# A nanobody against a Rickettsia PD-(D/E)XK nuclease superfamily protein

The target is a PD-(D/E)XK nuclease superfamily protein from an unclassified Rickettsia, possibly a single domain of it: MLGLINTLASDYIIDSERETGSGRADIMLIPRAGKQDNAIIIEYKICKSPEELESVAREGLEQIAKKRYEAKIKEYSHVQKIIKISMAFCGKEVALEYQL

The starting nanobody, numbered sequentially along its chain: QVQLQESGGGLVQAGGSLRLSCAASGNTDNIIFMGWYRQAPGKEREFVAGIIVVEPDYADSVKGRFTISRDNAKNTVYLQMNSLKPEDTAVYYCAALEFFSRLLYWGQGTQVTVSS

Modelled complex:
């Protein structure tokens, strides 16, 4: 089961990074030992049109896979797996891709 | 299934304040986004403010005037709206994204009217 955002501060070390001017942000949730077993990496982006939603979300998932976050997370021996989430927003519409 | 209930709308004079609430119920365990959109007559529904996991984000038109917050224990998100202007007049909708269904759920809306 995906951990709940309702307990995030008590269960996770939270590290976020926002790209200026792009509408993109990266959020890394590293579980505290004894609370949760899975780290979560989230990227989101605002996109121009609804037709781009799925491709932008898929692209964000690929960018998570390329990034240095896995090296940082490997420093935490209690982390069993990394959940990767990519979200794209356009107006009232959204697309979500993930790798569990 | 997720149900969203907005409250706190009403009529207010320009320069005034309102606080909107949105309570989520149902299958709320995996909501990863909650936020507010608004729709003025004859316009498209537009993003106002939201919390993506833990990060608040705001439309440029409301930055510095509106503050979004969340009560984690109650599955409730709040929108504190200060320094209200007539152009903020709209129906305000709560939205939530549930991770497994990939569905964006909507409330029924609450009217905010700002008189000059």
């Amino acid at each position: 089961m995906l951990g709940l955002i309702n307990t995030l501060a008590s269960d996770y070390i939270i590290d976020s990074e926002r790209e200026t001017g792009s509408g993109r942000a990266d959020i890394m949730l590293i579980p505290r030992a004894g609370k949760q077993d899975n780290a979560i990496i989230i990227e989101y982006k605002i996109c121009k049109s609804p037709e781009e939603l799925e491709s932008v979300a898929r692209e964000g998932l690929e960018q998570i896979a390329k990034k240095r976050y896995e090296a940082k997370i490997k420093e935490y021996s209690h982390v069993q797996k990394i959940i990767k989430i990519s979200m794209a927003f356009c107006g009232k519409e959204v697309a979500l891709e993930y790798q569990l | 299934q997720v149900q969203l209930q907005e409250s706190g709308g009403g009529l207010v004079q320009a320069g005034g304040s309102l606080r909107l609430s949105c309570a989520a119920s149902g299958n709320t365990d995996n909501i990863i986004f909650m936020g507010w959109y608004r729709q003025a007559p004859g316009k498209e529904r537009e993003f106002v403010a939201g919390i993506i996991v833990v990060e608040p984000d705001y439309a440029d038109s409301v930055k510095g005037r509106f503050t979004i917050s969340r009560d984690n224990a109650k599955n409730t998100v709040y929108l504190q709206m200060n320094s209200l202007k007539p152009e903020d007049t709209a129906v305000y909708y709560c939205a939530a994204l549930e991770f497994f269904s990939r569905l964006l759920y909507w409330g029924q809306g609450t009217q905010v009217t700002v008189s000059s």

Every structure and outcome here is computed, with the interface judged by prediction rather than measurement.

## CDR3 and the target's C-terminal strand

We begin with Phe100→Glu + Arg102→Lys in the nanobody's CDR3, and predicted binding is improved. Phe100 has no steady partner, whereas Glu100 makes a backbone hydrogen bond to target Tyr98. Lys102 keeps the arginine's contact with that tyrosine, adds target Leu96 and forms a salt bridge with target Glu97. Lysine plausibly suits this mix of hydrophobic and acidic neighbors, though the swaps share the credit. This design becomes the parent.

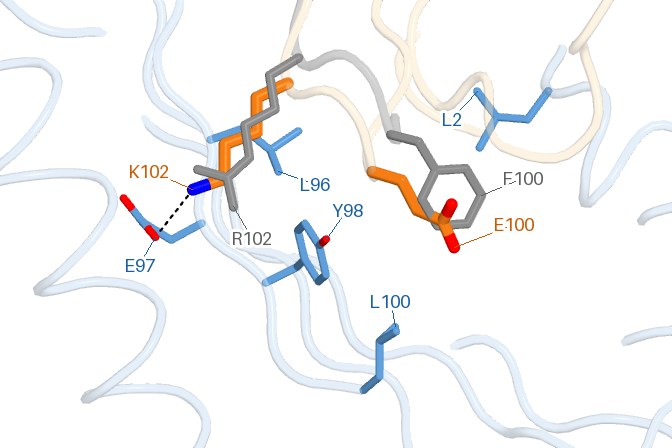
Arg102→Lys + Phe100→Glu near target Leu96, Glu97 and Tyr98, with old side chains gray, new ones orange and target residues blue. Each close-up shows one of several predicted models, with close polar atoms joined by dashes; some don't hold up in repeat predictions, and the text doesn't count them.

With Asp29→Ser + Phe33→Leu + Val53→Phe, computed binding is essentially unchanged, so the parent stays. Ser29 in CDR1 only grazes the target, as the aspartate does, and Leu33 still meets target Phe89. In CDR2, Phe53 trades target Ile5 and Ile27 for Thr7, Ile40 and Ile85. Binder Glu55 loses its salt bridge to target Arg18, so gains and losses may cancel.

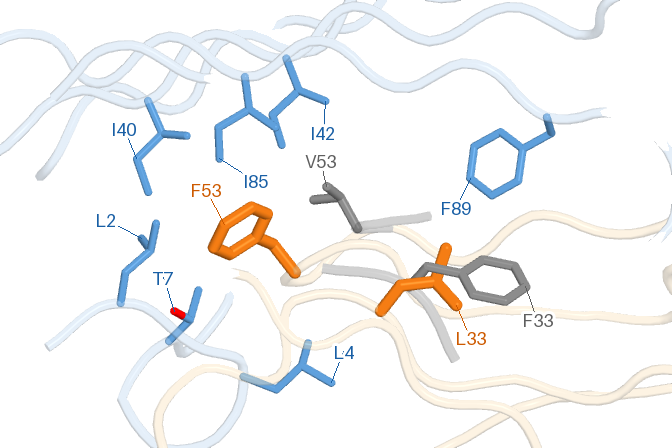
Val53→Phe + Phe33→Leu, shown with target Ile40, Ile42, Ile85 and Phe89.

Ile51→Met + Val53→Arg + Lys102→Phe is predicted to diminish binding sharply. No reliable complex emerges, so we can reason only from the parent, where Ile51 has no steady contact. Arginine at 53 would bring charge among the target's Ile27, Leu29 and Ile42, and phenylalanine at 102 cannot pair with target Glu97. Either could be costly.

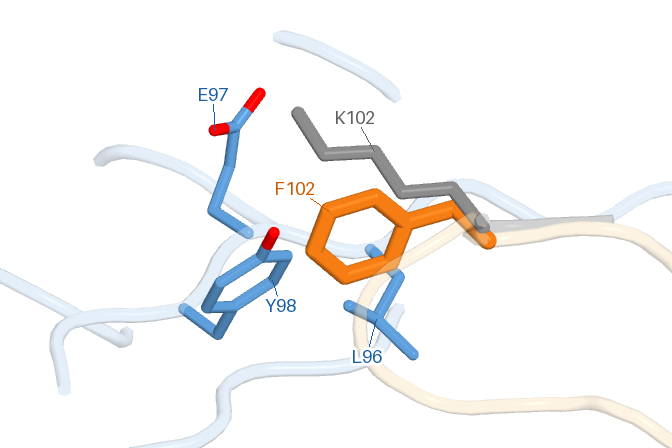
Lys102→Phe laid onto the parent's pose, beside target Leu96, Glu97 and Tyr98.

Next comes Ile32→Phe + Phe99→Tyr + Glu100→Leu, and the modelled interaction gets weaker. The parent's Phe99 nestles among target Ile83, Ile85, Leu96, Tyr98 and Leu100, but Tyr99 retains only Ile85, perhaps because its hydroxyl fits poorly in so oily a site. Binder Leu100 gives up the backbone hydrogen bond for contact with target Leu96 and Tyr98. Phe32 keeps target Met87 and shifts from Ile85 to Ile42.

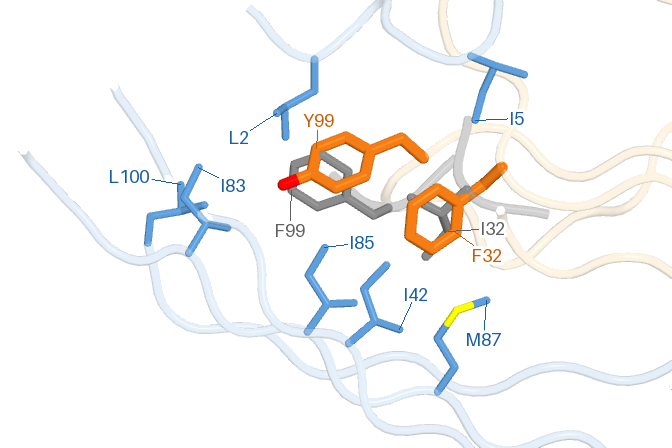
Phe99→Tyr + Ile32→Phe, with target Ile42, Ile83, Ile85, Met87 and Leu100.

## The hydrophobic face around target Met87 and Phe89

For Ile52→Ser + Leu97→Phe, computed binding goes down steeply, and the model cannot place the nanobody with confidence. In the parent, Ile52 lies against target Tyr44 and Phe89, and Leu97 against target Met87, Val94 and Leu96. Serine supplies much less hydrophobic surface, while phenylalanine may crowd its neighbors.

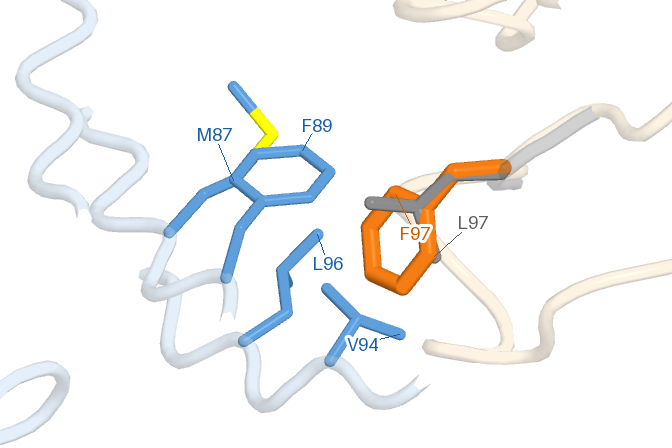
Leu97→Phe laid onto the parent's pose, among target Met87, Phe89, Val94 and Leu96.

Ile31→Leu + Ile32→Val + Val54→Ile leaves predicted binding about where it was, and the parent is kept. Position 31 only brushes the target with either residue. Val32 holds target Met87 but lets go of Ile85, and Ile54 holds target Ile14 but lets go of Leu8. These conservative exchanges seem to be tolerated together.

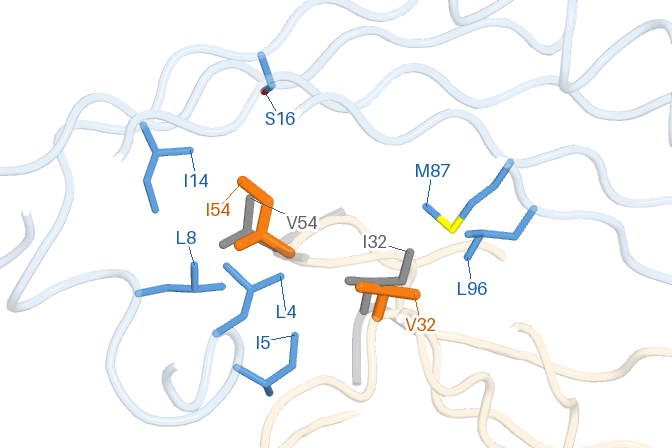
Ile32→Val + Val54→Ile, with target Leu8, Ile14 and Met87.

The design with Thr28→Pro + Ile51→Val + Leu104→Asn is far inferior by the score and has no dependable binding pose. Of the original residues, only Leu104 makes a firm contact, with target Val94, and a polar asparagine would cover that side chain poorly. The other swaps might disturb the nanobody's own loops, which contacts with the target cannot reveal.

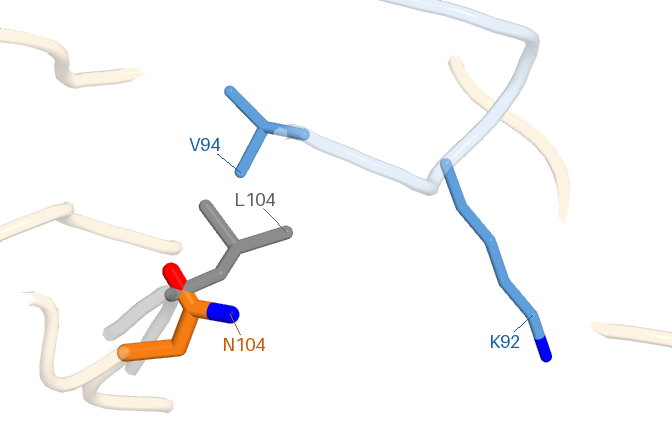
Leu104→Asn, shown with target Lys92 and Val94.

## CDR1, CDR2 and the target's N-terminal half

With Val53→Leu + Glu55→His + Glu100→Phe, the modelled interaction gets stronger. Leu53 keeps target Ile42 and reaches Leu4 and Ile40 in place of Ile5, Ile27 and Leu29. His55 rests on target Ile27, giving up the glutamate's hydrogen bond to Ser16 and salt bridge to Arg18. Phe100 exchanges its predecessor's backbone bond for contact with target Leu2.

Meanwhile, binder Asp29 and Asn30 gain hydrogen bonds to the target's backbone at Ile5 and Gly3. A better-held N-terminus may outweigh the lost polar contacts. All three swaps carry forward into the new parent.

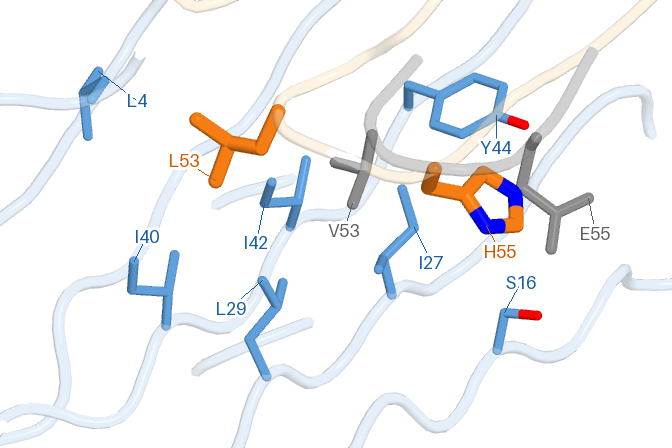
Val53→Leu + Glu55→His, with target Leu4, Ser16, Ile27, Ile40 and Ile42.

Now take Ile32→Val + Phe33→Arg + Phe100→Glu, for which predicted binding is reduced. Val32 moves from target Leu4 and Ile85 to Met87, and Glu100 restores the backbone bond to target Tyr98, but CDR1's newly gained hydrogen bonds disappear. Arg33 keeps target Phe89 and loses Met87. A charge on this hydrophobic face is a likely liability, though it is not tested alone.

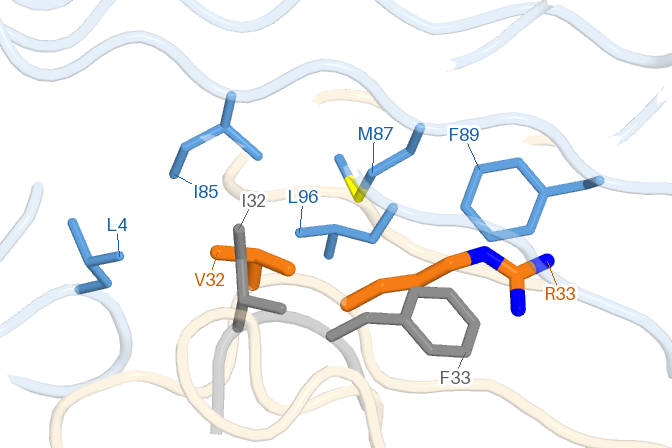
Ile32→Val + Phe33→Arg, with target Leu4, Ile85, Met87 and Phe89.

## The central sheet and its edges

Ile52→Met + Leu97→Ile + Leu104→Lys is predicted to diminish binding greatly, leaving the docking uncertain. The parent's Ile52 fits among target Ile42, Tyr44, Met87 and Phe89, and its Leu97 touches target Leu96. Both replacements stay hydrophobic but change shape, while Lys104 would put a charge beside target Val94 and near Lys92. We cannot tell which matters most.

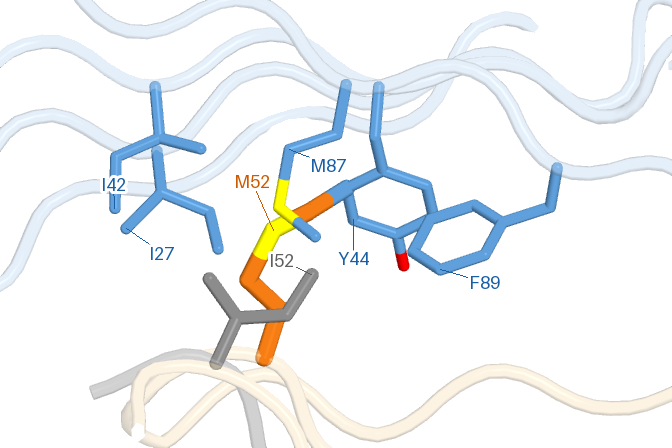
Ile52→Met among target Ile42, Tyr44, Met87 and Phe89.

Computed binding goes far down for Thr28→Asp + Ile52→Leu + Leu104→Glu, again without a trustworthy complex. Thr28 only skims target Ile5. Leucine at 52 moves a branch point within a closely fitted site, and glutamate replaces the hydrophobic partner of target Val94. Neither charge at 104 has fared well, which hints that hydrophobic cover is what counts there.

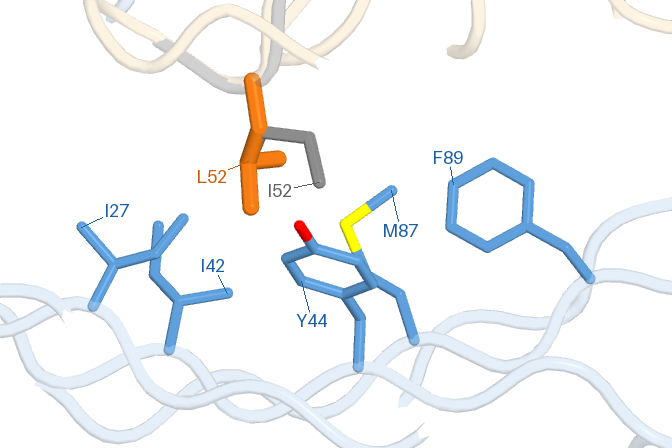
Ile52→Leu laid onto the parent's pose, among target Ile42, Tyr44, Met87 and Phe89.

Thr28→Gln + Lys102→Arg makes the modelled interaction weaker. Gln28 gains firmer contact with target Ile5, but Arg102 keeps only target Leu96, losing Tyr98 and the salt bridge to Glu97. Binder residues 32, 33 and 52 also shed hydrophobic contacts. As in the starting design, arginine fails to form lysine's salt bridge, suggesting that geometry matters as well as charge.

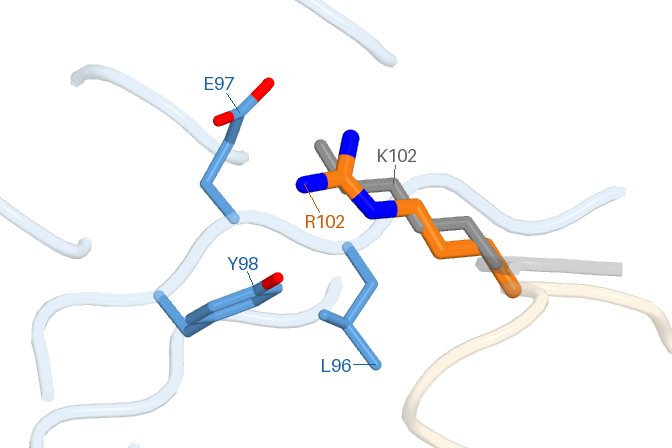
Lys102→Arg beside target Leu96, Glu97 and Tyr98.

With Asp57→Asn + Leu97→Val + Glu98→Ile, predicted binding is greatly reduced. In CDR2, Asn57 keeps the hydrogen bond to target Tyr44 and touches Ile46, but being neutral, it loses the aspartate's salt bridge to target Arg18. Val97 shifts from target Leu96 to Met87 and Val94, while binder position 98 remains marginal. The lost charge pair may contribute, but the contacts do not fully explain so large a drop.

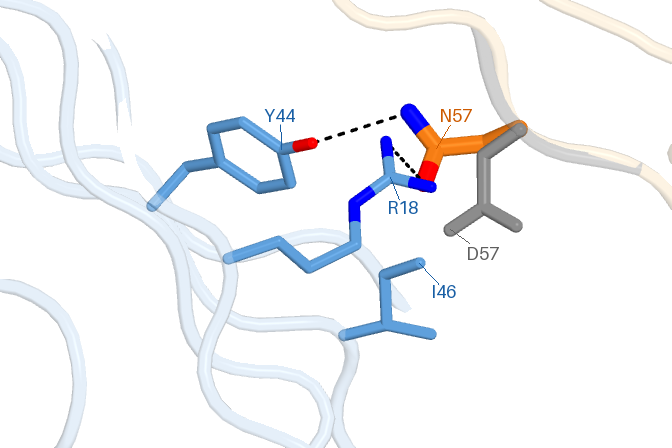
Asp57→Asn with target Arg18, Tyr44 and Ile46, the old binder laid onto the new pose.

The design carrying Phe33→Leu + Ile52→Tyr + Phe100→Leu is inferior by the score. Leu33 keeps target Phe89 but loses Met87, and Tyr52 trades target Ile42 for Ile27. Binder Leu100 leaves target Leu2 and hardly reaches Tyr98. CDR1 also loses hydrogen bonds to the target's backbone at Gly3 and Leu4, so the cost may be spread across the interface.

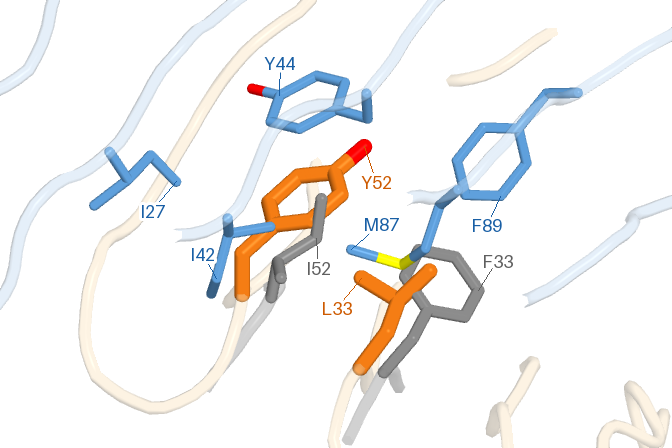
Ile52→Tyr + Phe33→Leu, with target Ile27, Ile42, Tyr44, Met87 and Phe89.

## CDR1 and its neighboring loops

Asp29→Leu + Asn30→Leu + Ile32→Tyr sends computed binding sharply down, and no convincing pose is found. The parent's Asp29 bonds backbone to backbone with target Leu4 and Ile5, while Asn30 bonds to the backbone of target Leu2 and Gly3. Leucine side chains cannot make hydrogen bonds and may reshape the loop. Tyrosine could also be too bulky where Ile32 meets target Leu4 and Ile85.

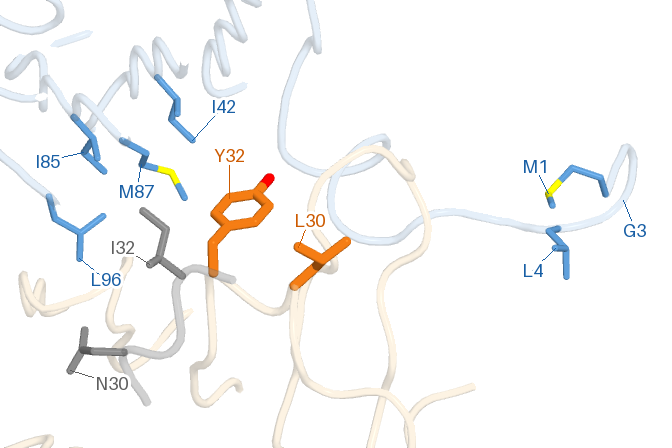
Ile32→Tyr + Asn30→Leu, with target Gly3, Leu4, Ile85 and Met87.

Ile32→Val + Leu53→Val + Phe100→Glu is predicted to boost binding, and it becomes the parent. Val32 touches target Leu2 and Met87 instead of Leu4 and Ile85. Val53 keeps target Ile42 and returns to Ile27, and Glu100 recovers the backbone bond to target Tyr98. Although CDR1 loses hydrogen bonds, binder His55 gains one to target Ser16, and framework Tyr37 gains one to the backbone of target Gly91.

We saw the same swaps at 32 and 100 in a weaker design that had Arg33 and Leu53. The difference therefore lies in keeping Phe33, restoring Val53, or both.

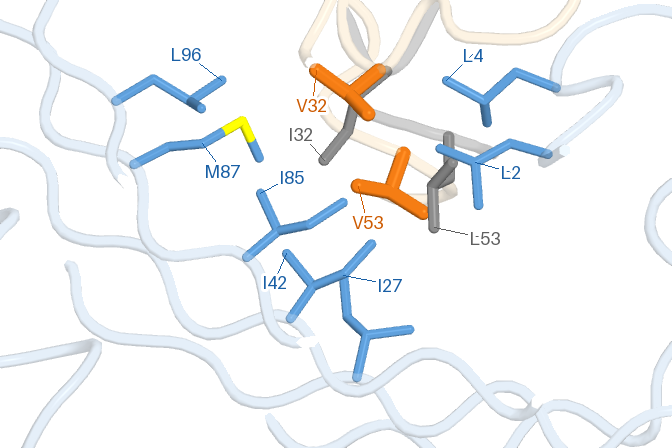
Leu53→Val + Ile32→Val with target Leu2, Ile27, Ile42 and Met87, the old binder laid onto the new pose.

For Ile31→Val + Ile52→Ser, the modelled interaction gets weaker. Val31 gains contact with target Ile5, but Ser52 keeps only target Tyr44 and no longer reaches Phe89. The hydrogen bonds from binder Tyr37 and His55 vanish, as does Val53's contact with target Ile42. This suggests that isoleucine at 52 helps seat the residues around it.

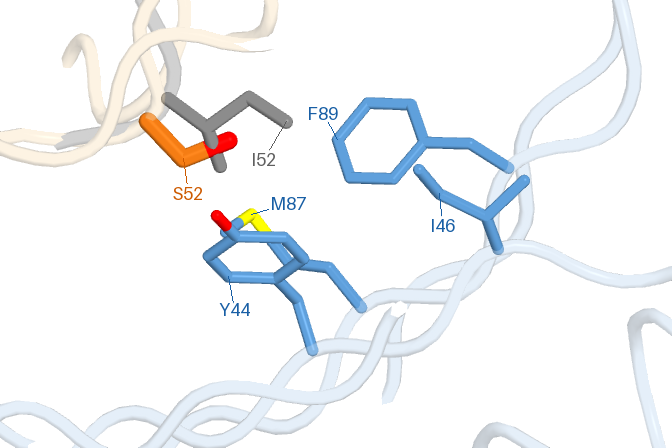
Ile52→Ser, shown with target Tyr44, Met87 and Phe89.

With Ile52→Leu + Leu97→Tyr + Glu100→Arg, predicted binding is heavily reduced, and the complex cannot be modelled with confidence. In the parent, Ile52 and Leu97 both touch target Phe89, so reshaping both may spoil a shared fit. Glu100 bonds to target Tyr98 through backbone, so its contacts say little about the effect of reversing the charge.

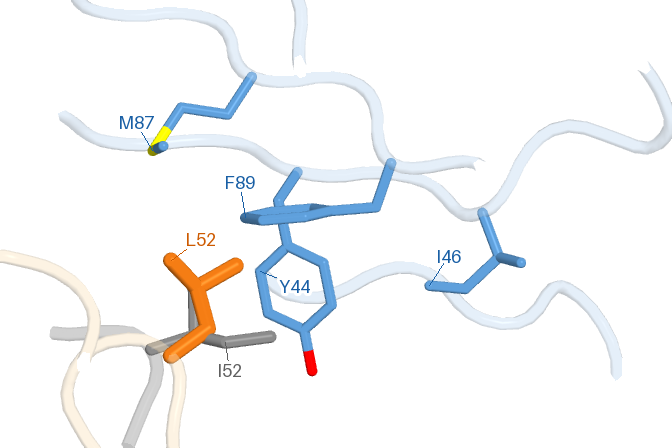
Ile52→Leu, shown with target Tyr44, Ile46, Met87 and Phe89.

## What this target wants from a binder

The best design is the last parent, which differs from the start by Ile32→Val + Glu55→His + Phe100→Glu + Arg102→Lys. Its predicted binding is greatly improved, and its interface is modelled with confidence.

Its sequence: QVQLQESGGGLVQAGGSLRLSCAASGNTDNIVFMGWYRQAPGKEREFVAGIIVVHPDYADSVKGRFTISRDNAKNTVYLQMNSLKPEDTAVYYCAALEFESKLLYWGQGTQVTVSS

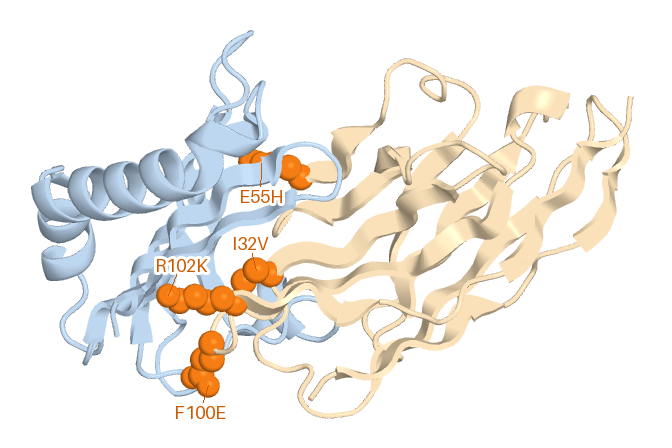
The whole final complex, with the target pale blue, the binder pale orange and side chains that differ from the start as orange spheres.

The predictions favor closely fitted hydrophobic side chains across the target's sheet. On the binder, that means Phe33, Ile52 and Leu97 around target Phe89, Phe99 among target Ile83, Ile85, Leu96 and Tyr98, and Leu104 over target Val94. Every design that alters 52, 97 or 104 scores lower, even with similar residues, although none changes those positions singly. Compact valines serve at 32, 53 and 54, where some hydrophobic variation is tolerated.

Around this core, the predictions favor well-placed polar groups. Binder Lys102 pairs with target Glu97, His55 bonds to target Ser16 and Tyr44, and Tyr37 bonds to target Gly91. Backbone hydrogen bonds link binder Asp29, Pro56 and Glu100 to target Leu2, Arg18 and Tyr98, respectively. Asp57 also looks worth keeping.

The swaps to avoid, on this computed and mostly combined evidence, are charges at binder positions 33, 53 and 104, aromatic rings at 32 and 97, tyrosine at 99, leucines at both 29 and 30, and any replacement of Lys102 that loses its salt bridge.